Mutational analysis of a minibinder against TsaE

The target is the tRNA threonylcarbamoyladenosine biosynthesis protein TsaE from Alphaproteobacteria.

Target sequence: MLQMGSVIFNSPEALADFAARVAAQARAGDILALSGDLGAGKSCFARGFLRGLGYQGDVPSPTFTLVQPYDTQPPVWHVDLYRLDSPDEAAALGLDEAYDDQVTLIEWPERLGALLPHDALRISIDGAGEVTRRLTVSVPPSWEGRWPRI

Starting binder sequence: SYKERAMKIIENVQEGLIEAAEEVGEENPELVSLQAIAVWLLIDDNGDILASFYAVFKDKDGNEKWVDLGEQLYEADDDVDEEFKIYGPVKIN

Predicted starting complex, target first:
Amino acid sequence: MLQMGSVIFNSPEALADFAARVAAQARAGDILALSGDLGAGKSCFARGFLRGLGYQGDVPSPTFTLVQPYDTQPPVWHVDLYRLDSPDEAAALGLDEAYDDQVTLIEWPERLGALLPHDALRISIDGAGEVTRRLTVSVPPSWEGRWPRI
Amino acid sequence: SYKERAMKIIENVQEGLIEAAEEVGEENPELVSLQAIAVWLLIDDNGDILASFYAVFKDKDGNEKWVDLGEQLYEADDDVDEEFKIYGPVKIN
């Protein structure tokens, strides 16, 4: 049994609200891989996700820092791999050693290639430059019963 | 592939699903603004797809209201090019 979903959001607020509902179901060890073009809404999803865990501060894009930890429950690492040039640079981050201890939100997961675990929750956000955004997800077995209907 | 069929269903139902959600809003004044439209797909080993359809509105108080727009079974051999039609009960939750 495979599960897939698609949601079309009429506003960034609706997308962030949905992300908060996903966050309510998340557990340490979960990996969320956020794909989509620049400006599609990956950072909006990440901000909504963190807000769903009670975080109320700024959520800057970690494009230059690569990894931004958040002391939420569960803890979160917000990872942005946009600037990586090779799989060797991604391997040097040592993310695989840390995955079990927090939720890992990964923007630009394509930079990991084969290093991205197969059980990651794969989310694509499309519609950059448009009013609406489409979120598409393929739900791994570890998320069965946890992914919000909407 | 199953994924390709799934994406075609999502694309083909989108316009009709929006229209159905708008009609629900017109018939139910407490549903002030449409926030989102969702398609949820369960795909079994035979390639049959059970699609479930939802809309999310905000009401006058800013609370989200979830509307079930029904379900559609697409058997593996079924043509998936058809437009969305409400195939089950519409429920406001």

All structures here are computed models, and every effect on binding is a prediction drawn from them, not a measurement.

1. The first mutant, I10W+A36G, takes the starting binder as its parent. I10, in the binder's first helix, rests against target S6, and A36, in its first strand, against target F9. The pair is predicted to destabilize the complex severely and is not kept. The mutant cannot be placed reliably on the target, so its contacts are unknown. Tryptophan may crowd the interface, while glycine may loosen the strand and give up packing, but the two effects cannot be separated.

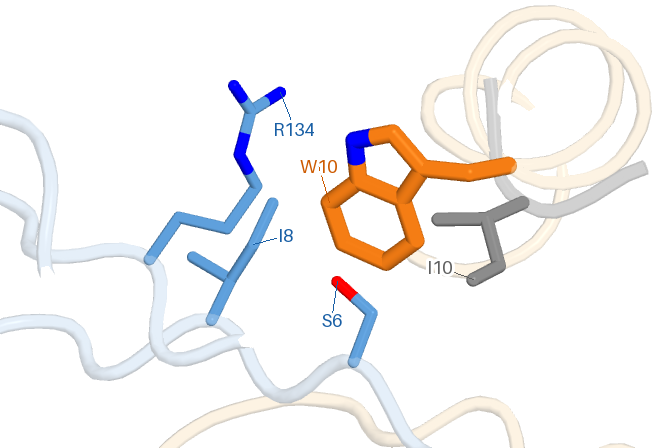
Binder mutation I10W near target S6, I8 and R134, with the old side chain in gray, the new one in orange and target residues in blue. In every panel, a dashed line is a polar contact in that particular model; only those that persist from model to model count as bonds in the text.

2. I43F alters a first-strand residue that forms a main-chain hydrogen bond with target L2 and packs against target L2 and M4. The predicted stability of the complex is essentially unchanged, and the parent is retained. F43 reproduces both the bond and the packing, suggesting that this nonpolar patch accepts an aromatic ring about as readily as a large aliphatic side chain.

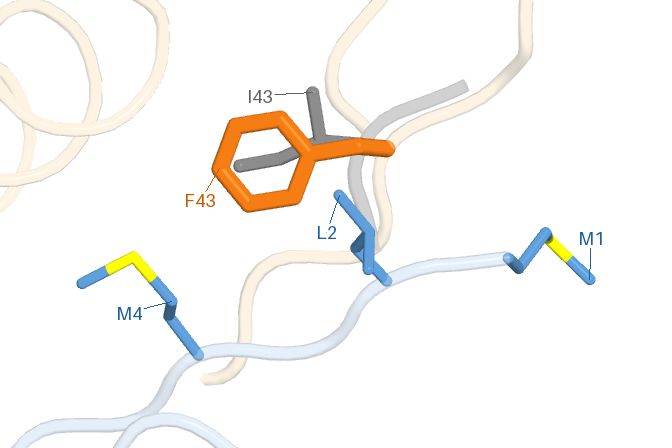
Binder mutation I43F with target M1, L2 and M4.

3. In the first helix, K3W replaces a lysine that only grazes target M4. The mutation is predicted neither to stabilize nor to destabilize the complex appreciably, so K3 stays. W3 lies against target M4, and binder W66 gains a hydrogen bond to the backbone of target I150. These added contacts bring no evident benefit.

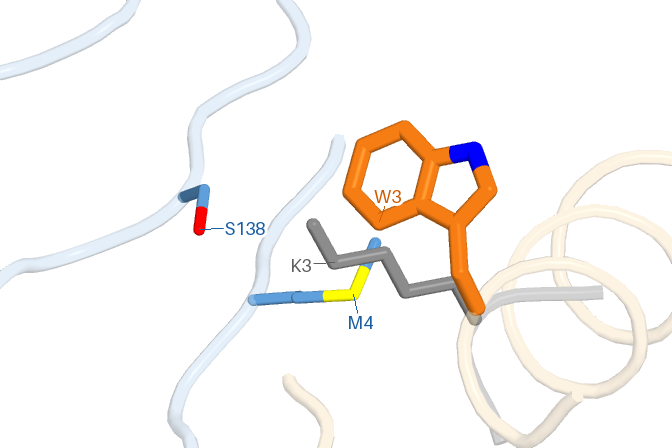
Binder mutation K3W beside target M4 and S138.

4. A6Y places tyrosine at a first-helix position where alanine contacts target M4. It is predicted to destabilize the complex strongly, and the parent keeps A6. Y6 touches target M4 and T136 and hydrogen-bonds to the backbone of target G5, while binder L41 loses its packing against target M4. The ring probably takes up too much room, disturbing a close fit that a methyl group allows.

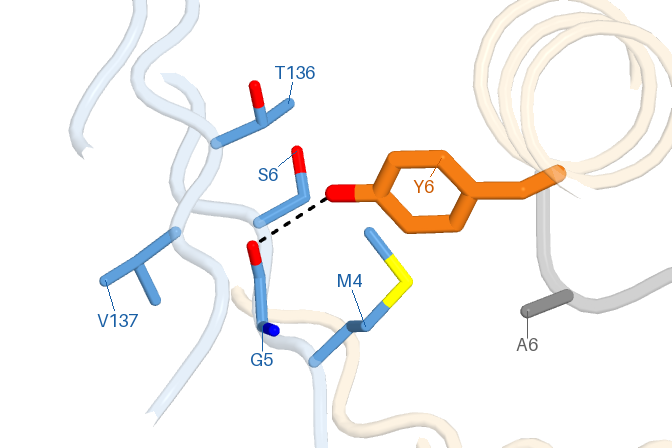
Binder mutation A6Y among target M4, G5, S6, T136 and V137.

5. L34Q changes a first-strand residue whose backbone hydrogen-bonds to target N10. Predicted stability stays about level, and the mutation is not carried forward. Q34 preserves the bond, and binder Y54 picks up a contact with target I150. Because position 34 engages the target through its main chain, exchanging a nonpolar side chain for a polar one plausibly matters little.

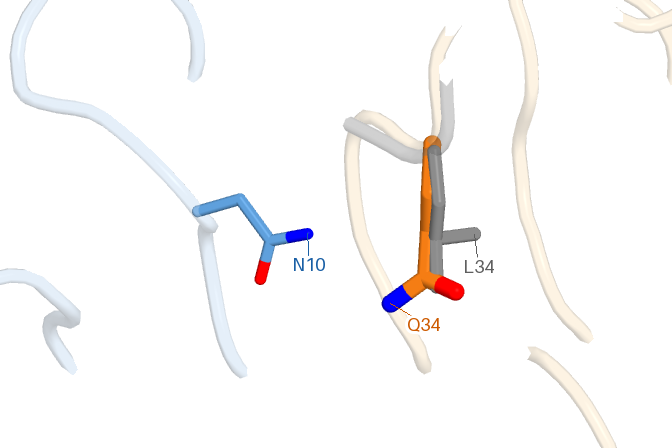
Binder mutation L34Q next to target N10.

6. L34H substitutes histidine for the same leucine, with its backbone bond to target N10. The complex is predicted to be about as stable as before, leaving the parent in place. H34 retains that bond and adds another hydrogen bond to target N10. The new interaction may do little more than replace bonds that both partners would otherwise make with water.

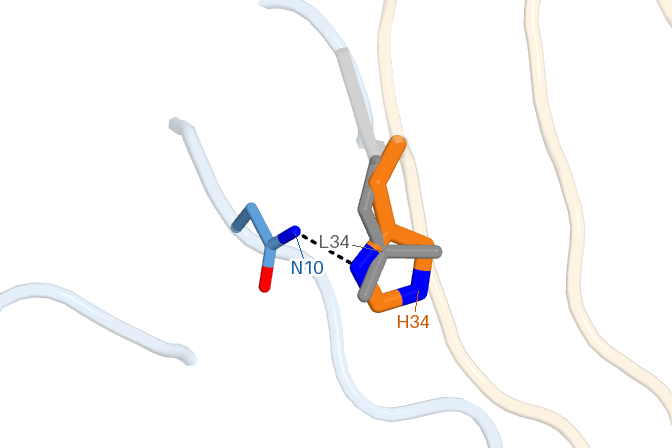
Binder mutation L34H next to target N10.

7. I37A shortens a first-strand residue that pairs with target I8 through the main chain. The mutation is predicted to stabilize the complex, and this mutant becomes the parent. A37 keeps the pairing. Elsewhere, binder K3, M7 and V39 gain packing against target L2, T136 and S6, respectively, although the side chain of binder L41 loses contact with target M4. A smaller side chain may let the helix and strand settle more favorably against the target.

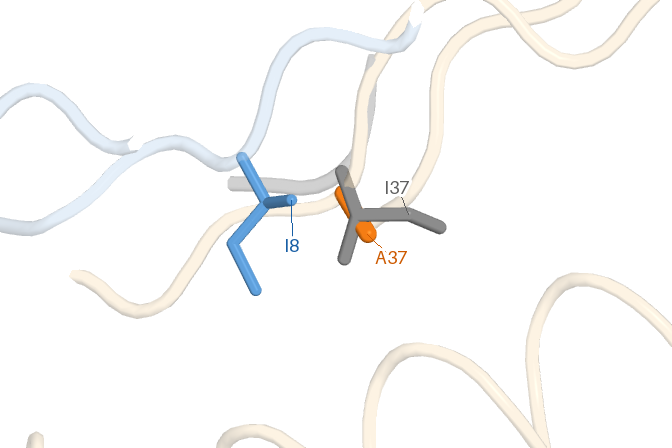
Binder mutation I37A opposite target I8.

8. On the I37A parent, L34I introduces a β-branched side chain where leucine makes its backbone bond to target N10. No appreciable change in stability is predicted, and L34 remains. The bond persists with I34, while binder K3 loses its contact with target L2. This again fits a position whose side chain contributes little.

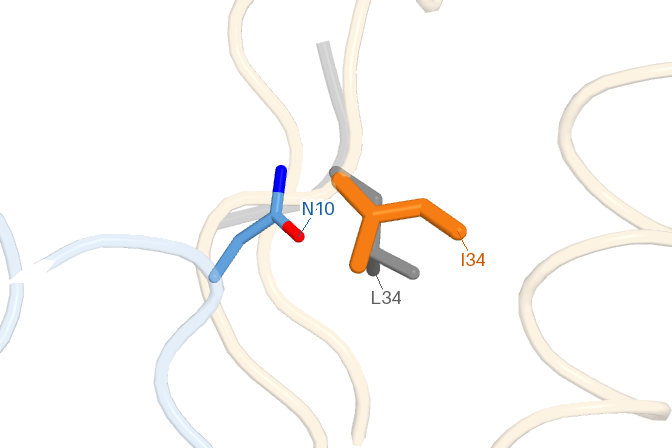
Binder mutation L34I next to target N10.

9. A38Y enlarges a first-strand alanine that sits against target V7. This mutation is predicted to destabilize the complex and is dropped. Y38 still contacts target V7 and also reaches target F18, but V56, in the binder's second strand, no longer meets target I150. Although the surroundings are nonpolar, a long, rigid ring with a polar tip may fit only by displacing its neighbors.

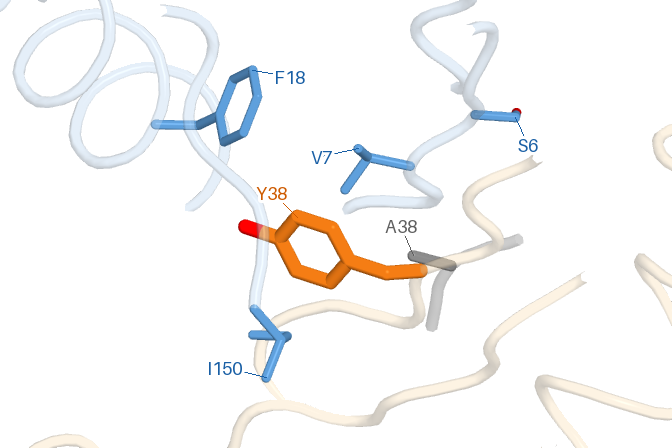
Binder mutation A38Y with target S6, V7, F18 and I150.

10. L34S+I43V changes two first-strand residues: L34, bonded through its backbone to target N10, and I43, which pairs with target L2 and packs against target L2 and M4. Together they are predicted to destabilize the complex greatly, so the parent stands. S34 has no persistent contact, and V43 keeps only the main-chain bond. Binder K3 also loses target M4, while binder W40 gains target R149. Since position 34 tolerates other substitutions, lost nonpolar packing at position 43 is a plausible cause, but neither mutation is tested alone.

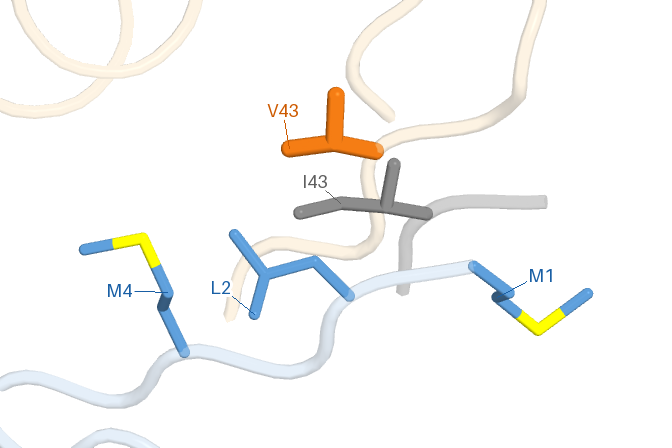
Binder mutation I43V with target M1, L2 and M4.

11. A37F puts phenylalanine in place of the alanine paired with target I8. It is predicted to destabilize the complex, and A37 is retained. F37 adds side-chain packing against target I8 to the main-chain bond, binder W40 reaches target R149, and binder K58 forms a salt bridge with target D17. However, binder K3, M7 and V39 lose their packing against target M4, T136 and S6, respectively. The latter two contacts arrived with I37A, supporting the inference that bulk here interferes with the fit nearby.

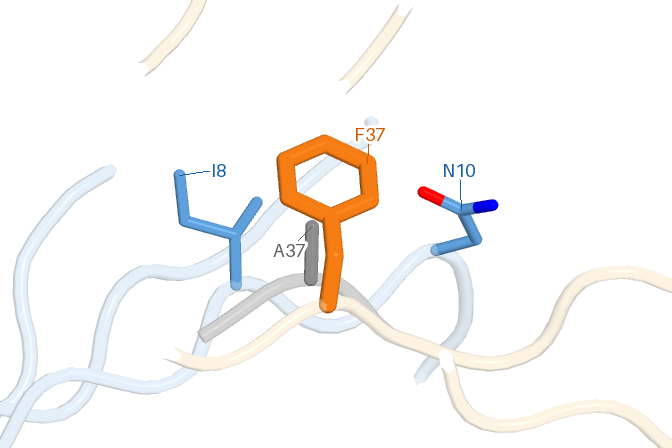
Binder mutation A37F with target I8 and N10.

12. A37G+L41G removes the side chains of two first-strand residues whose backbones pair with target I8 and M4. The combination is predicted to destabilize the complex severely and is discarded. No dependable binding arrangement emerges, so contacts cannot explain the result. Two glycines may make the strand too flexible to pair well, though the share of each is unknown.

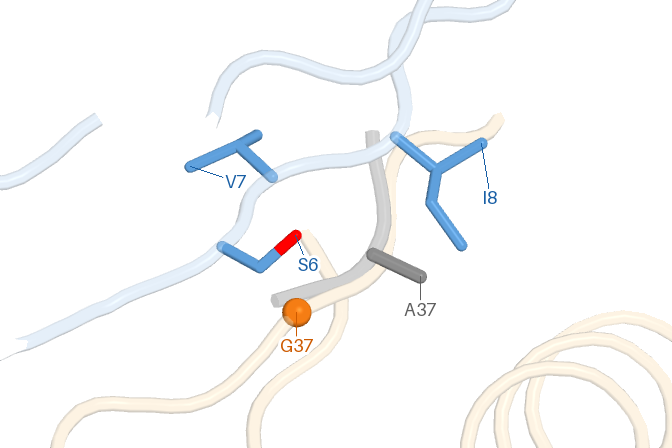
Binder mutation A37G, with the mutant laid onto the parent's pose, near target S6, V7 and I8.

13. E11D+W40D combines a helix mutation with a strand mutation. Binder E11 has no lasting contact with the target, whereas W40 hydrogen-bonds to target Q3 and packs against target Q3, M4, G5, V137, V139 and W147. The pair is predicted to stabilize the complex, and both mutations join I37A in the parent. D11 forms a salt bridge with target R134, while D40 only brushes target M4 and G5. Binder Y2 and Y54 gain contacts with target L2 and R149, respectively, and binder K3 and V39 lose their packing against target L2 and S6. The shorter acid at position 11 may present its charge better to the arginine, and removing tryptophan may relieve crowding. Neither mutation can be credited alone.

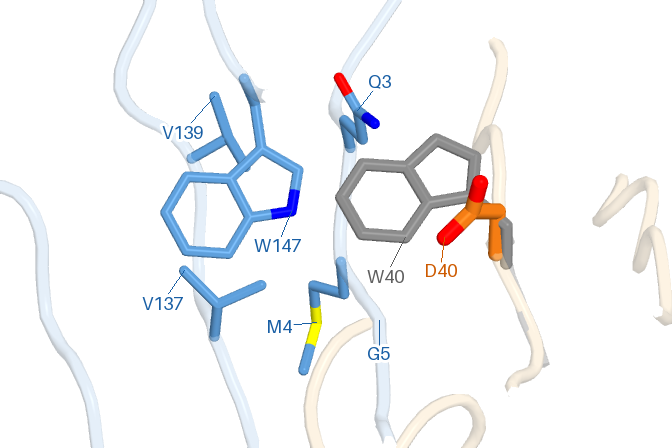
Binder mutation W40D with target Q3, M4, G5, V137, V139 and W147.

14. A38I replaces the strand alanine that, in this parent, touches target V7 and I150. Isoleucine is predicted to stabilize the complex and is carried forward. I38 packs against target V7 and P148. Binder D40 now hydrogen-bonds to target Q3 and touches target P148, and binder K58 forms a salt bridge with target D17, although binder V56 loses target I150. That same loss accompanies A38Y, so it does not distinguish the two outcomes. More likely, compact, strand-favoring isoleucine fills a nonpolar space that alanine leaves partly empty and tyrosine overfills.

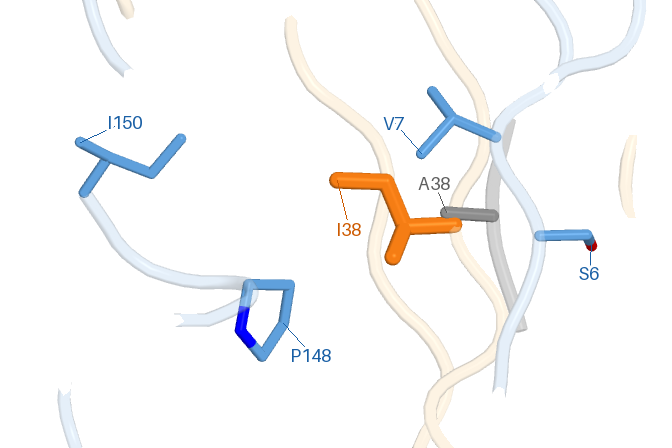
Binder mutation A38I with target S6, V7, P148 and I150.

15. L41A trims a first-strand leucine that now engages target M4 through both backbone and side chain. The predicted effect on stability is negligible, and the parent keeps L41. A41 holds the main-chain bond without the packing. In the helix, binder K3 gains target L2, while binder A6 and I10 lose target M4 and S6, respectively. Backbone pairing appears to matter more here than the reach of the leucine.

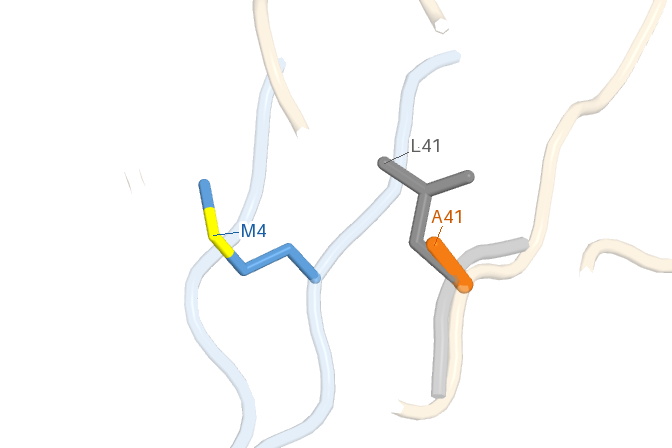
Binder mutation L41A opposite target M4.

16. L34P+V39A alters two first-strand residues that bond through their backbones, L34 to target N10 and V39 to target S6. Mutant and parent are predicted to form similarly stable complexes, so neither mutation is adopted. A39 stays paired with target S6, whereas P34, which has no amide hydrogen to donate, makes only slight contact with target N10. Unless the two mutations offset each other, the bond at position 34 seems dispensable.

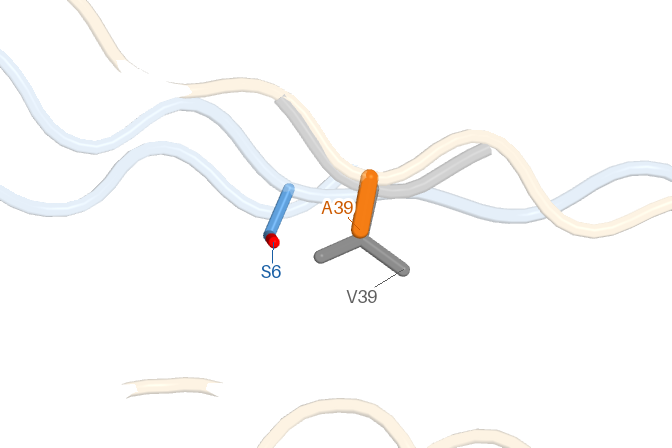
Binder mutation V39A opposite target S6.

17. Y2M exchanges a first-helix tyrosine that leans on target L2. The mutation is predicted to leave stability much as it is, and Y2 is kept. Binder M2 makes no consistent contact, while binder D45 gains a hydrogen bond to the backbone of target M1. Either the tyrosine contact near the chain ends is worth little, or the new bond compensates for it.

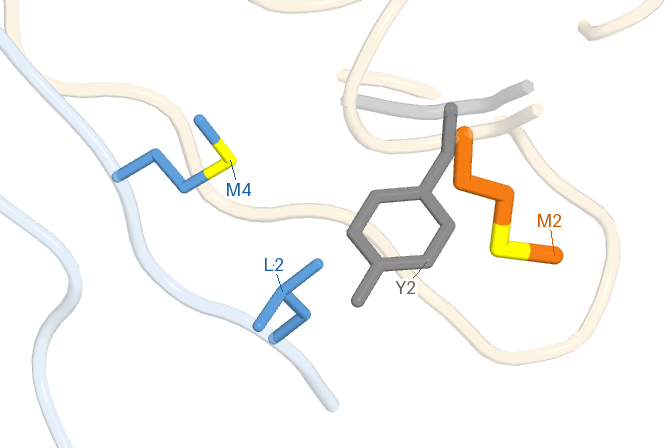
Binder mutation Y2M near target L2 and M4.

18. K3H replaces the helix lysine, which in this parent packs against target M4. Little change in stability is predicted, and the parent is retained. H3 contacts the same methionine. Together with K3W, this suggests that position 3 accepts quite different side chains without a clear preference.

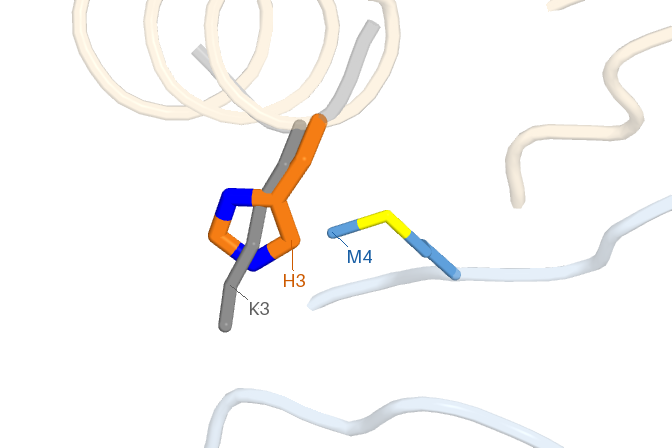
Binder mutation K3H beside target M4.

The best design of the series is E11D+I37A+A38I+W40D. Relative to the starting binder, these mutations are predicted to stabilize the complex substantially, and the interface is modeled with confidence.

Final binder sequence: SYKERAMKIIDNVQEGLIEAAEEVGEENPELVSLQAAIVDLLIDDNGDILASFYAVFKDKDGNEKWVDLGEQLYEADDDVDEEFKIYGPVKIN

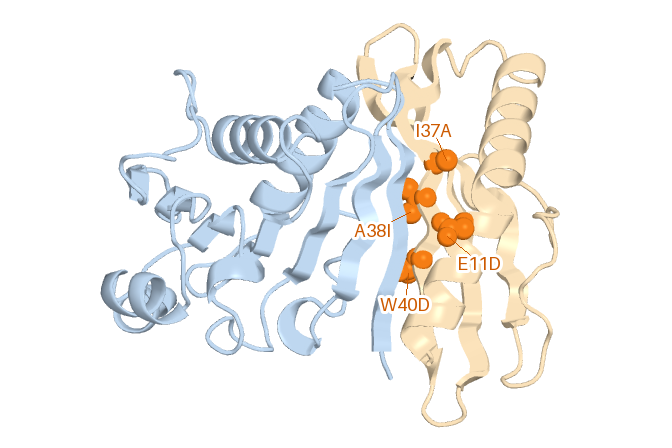
The whole final complex, with the target in pale blue, the binder in pale orange and side chains that differ from the start as orange spheres.

The predictions favor a binder that lays a strand along the N-terminal strand of TsaE, with binder positions 35, 37, 39, 41 and 43 pairing through the backbone with target N10, I8, S6, M4 and L2, respectively. Along this binder strand, they favor alanine at 37, a compact hydrophobic residue such as isoleucine at 38 against target V7 and P148, and isoleucine or phenylalanine at 43 against target L2. The binder helix packs alongside, with a small residue at 6 against target M4, isoleucine at 10 against target G5 and S6, and glutamine at 14 touching target I8 and R134.

Polar contacts complete the modeled interface. Aspartates at binder positions 11 and 40, favored as a pair, meet target R134 and Q3, while binder K58 and E64 form salt bridges with target D17 and R21. Binder positions 2, 3 and 34 tolerate the single substitutions tried, and 41 accepts alanine.

The predictions disfavor aromatic rings at binder positions 6, 37 and 38, even though they add contacts. They also argue against glycines in the pairing strand, tryptophan at 10, and serine at 34 with valine at 43, although this evidence comes only from double mutants.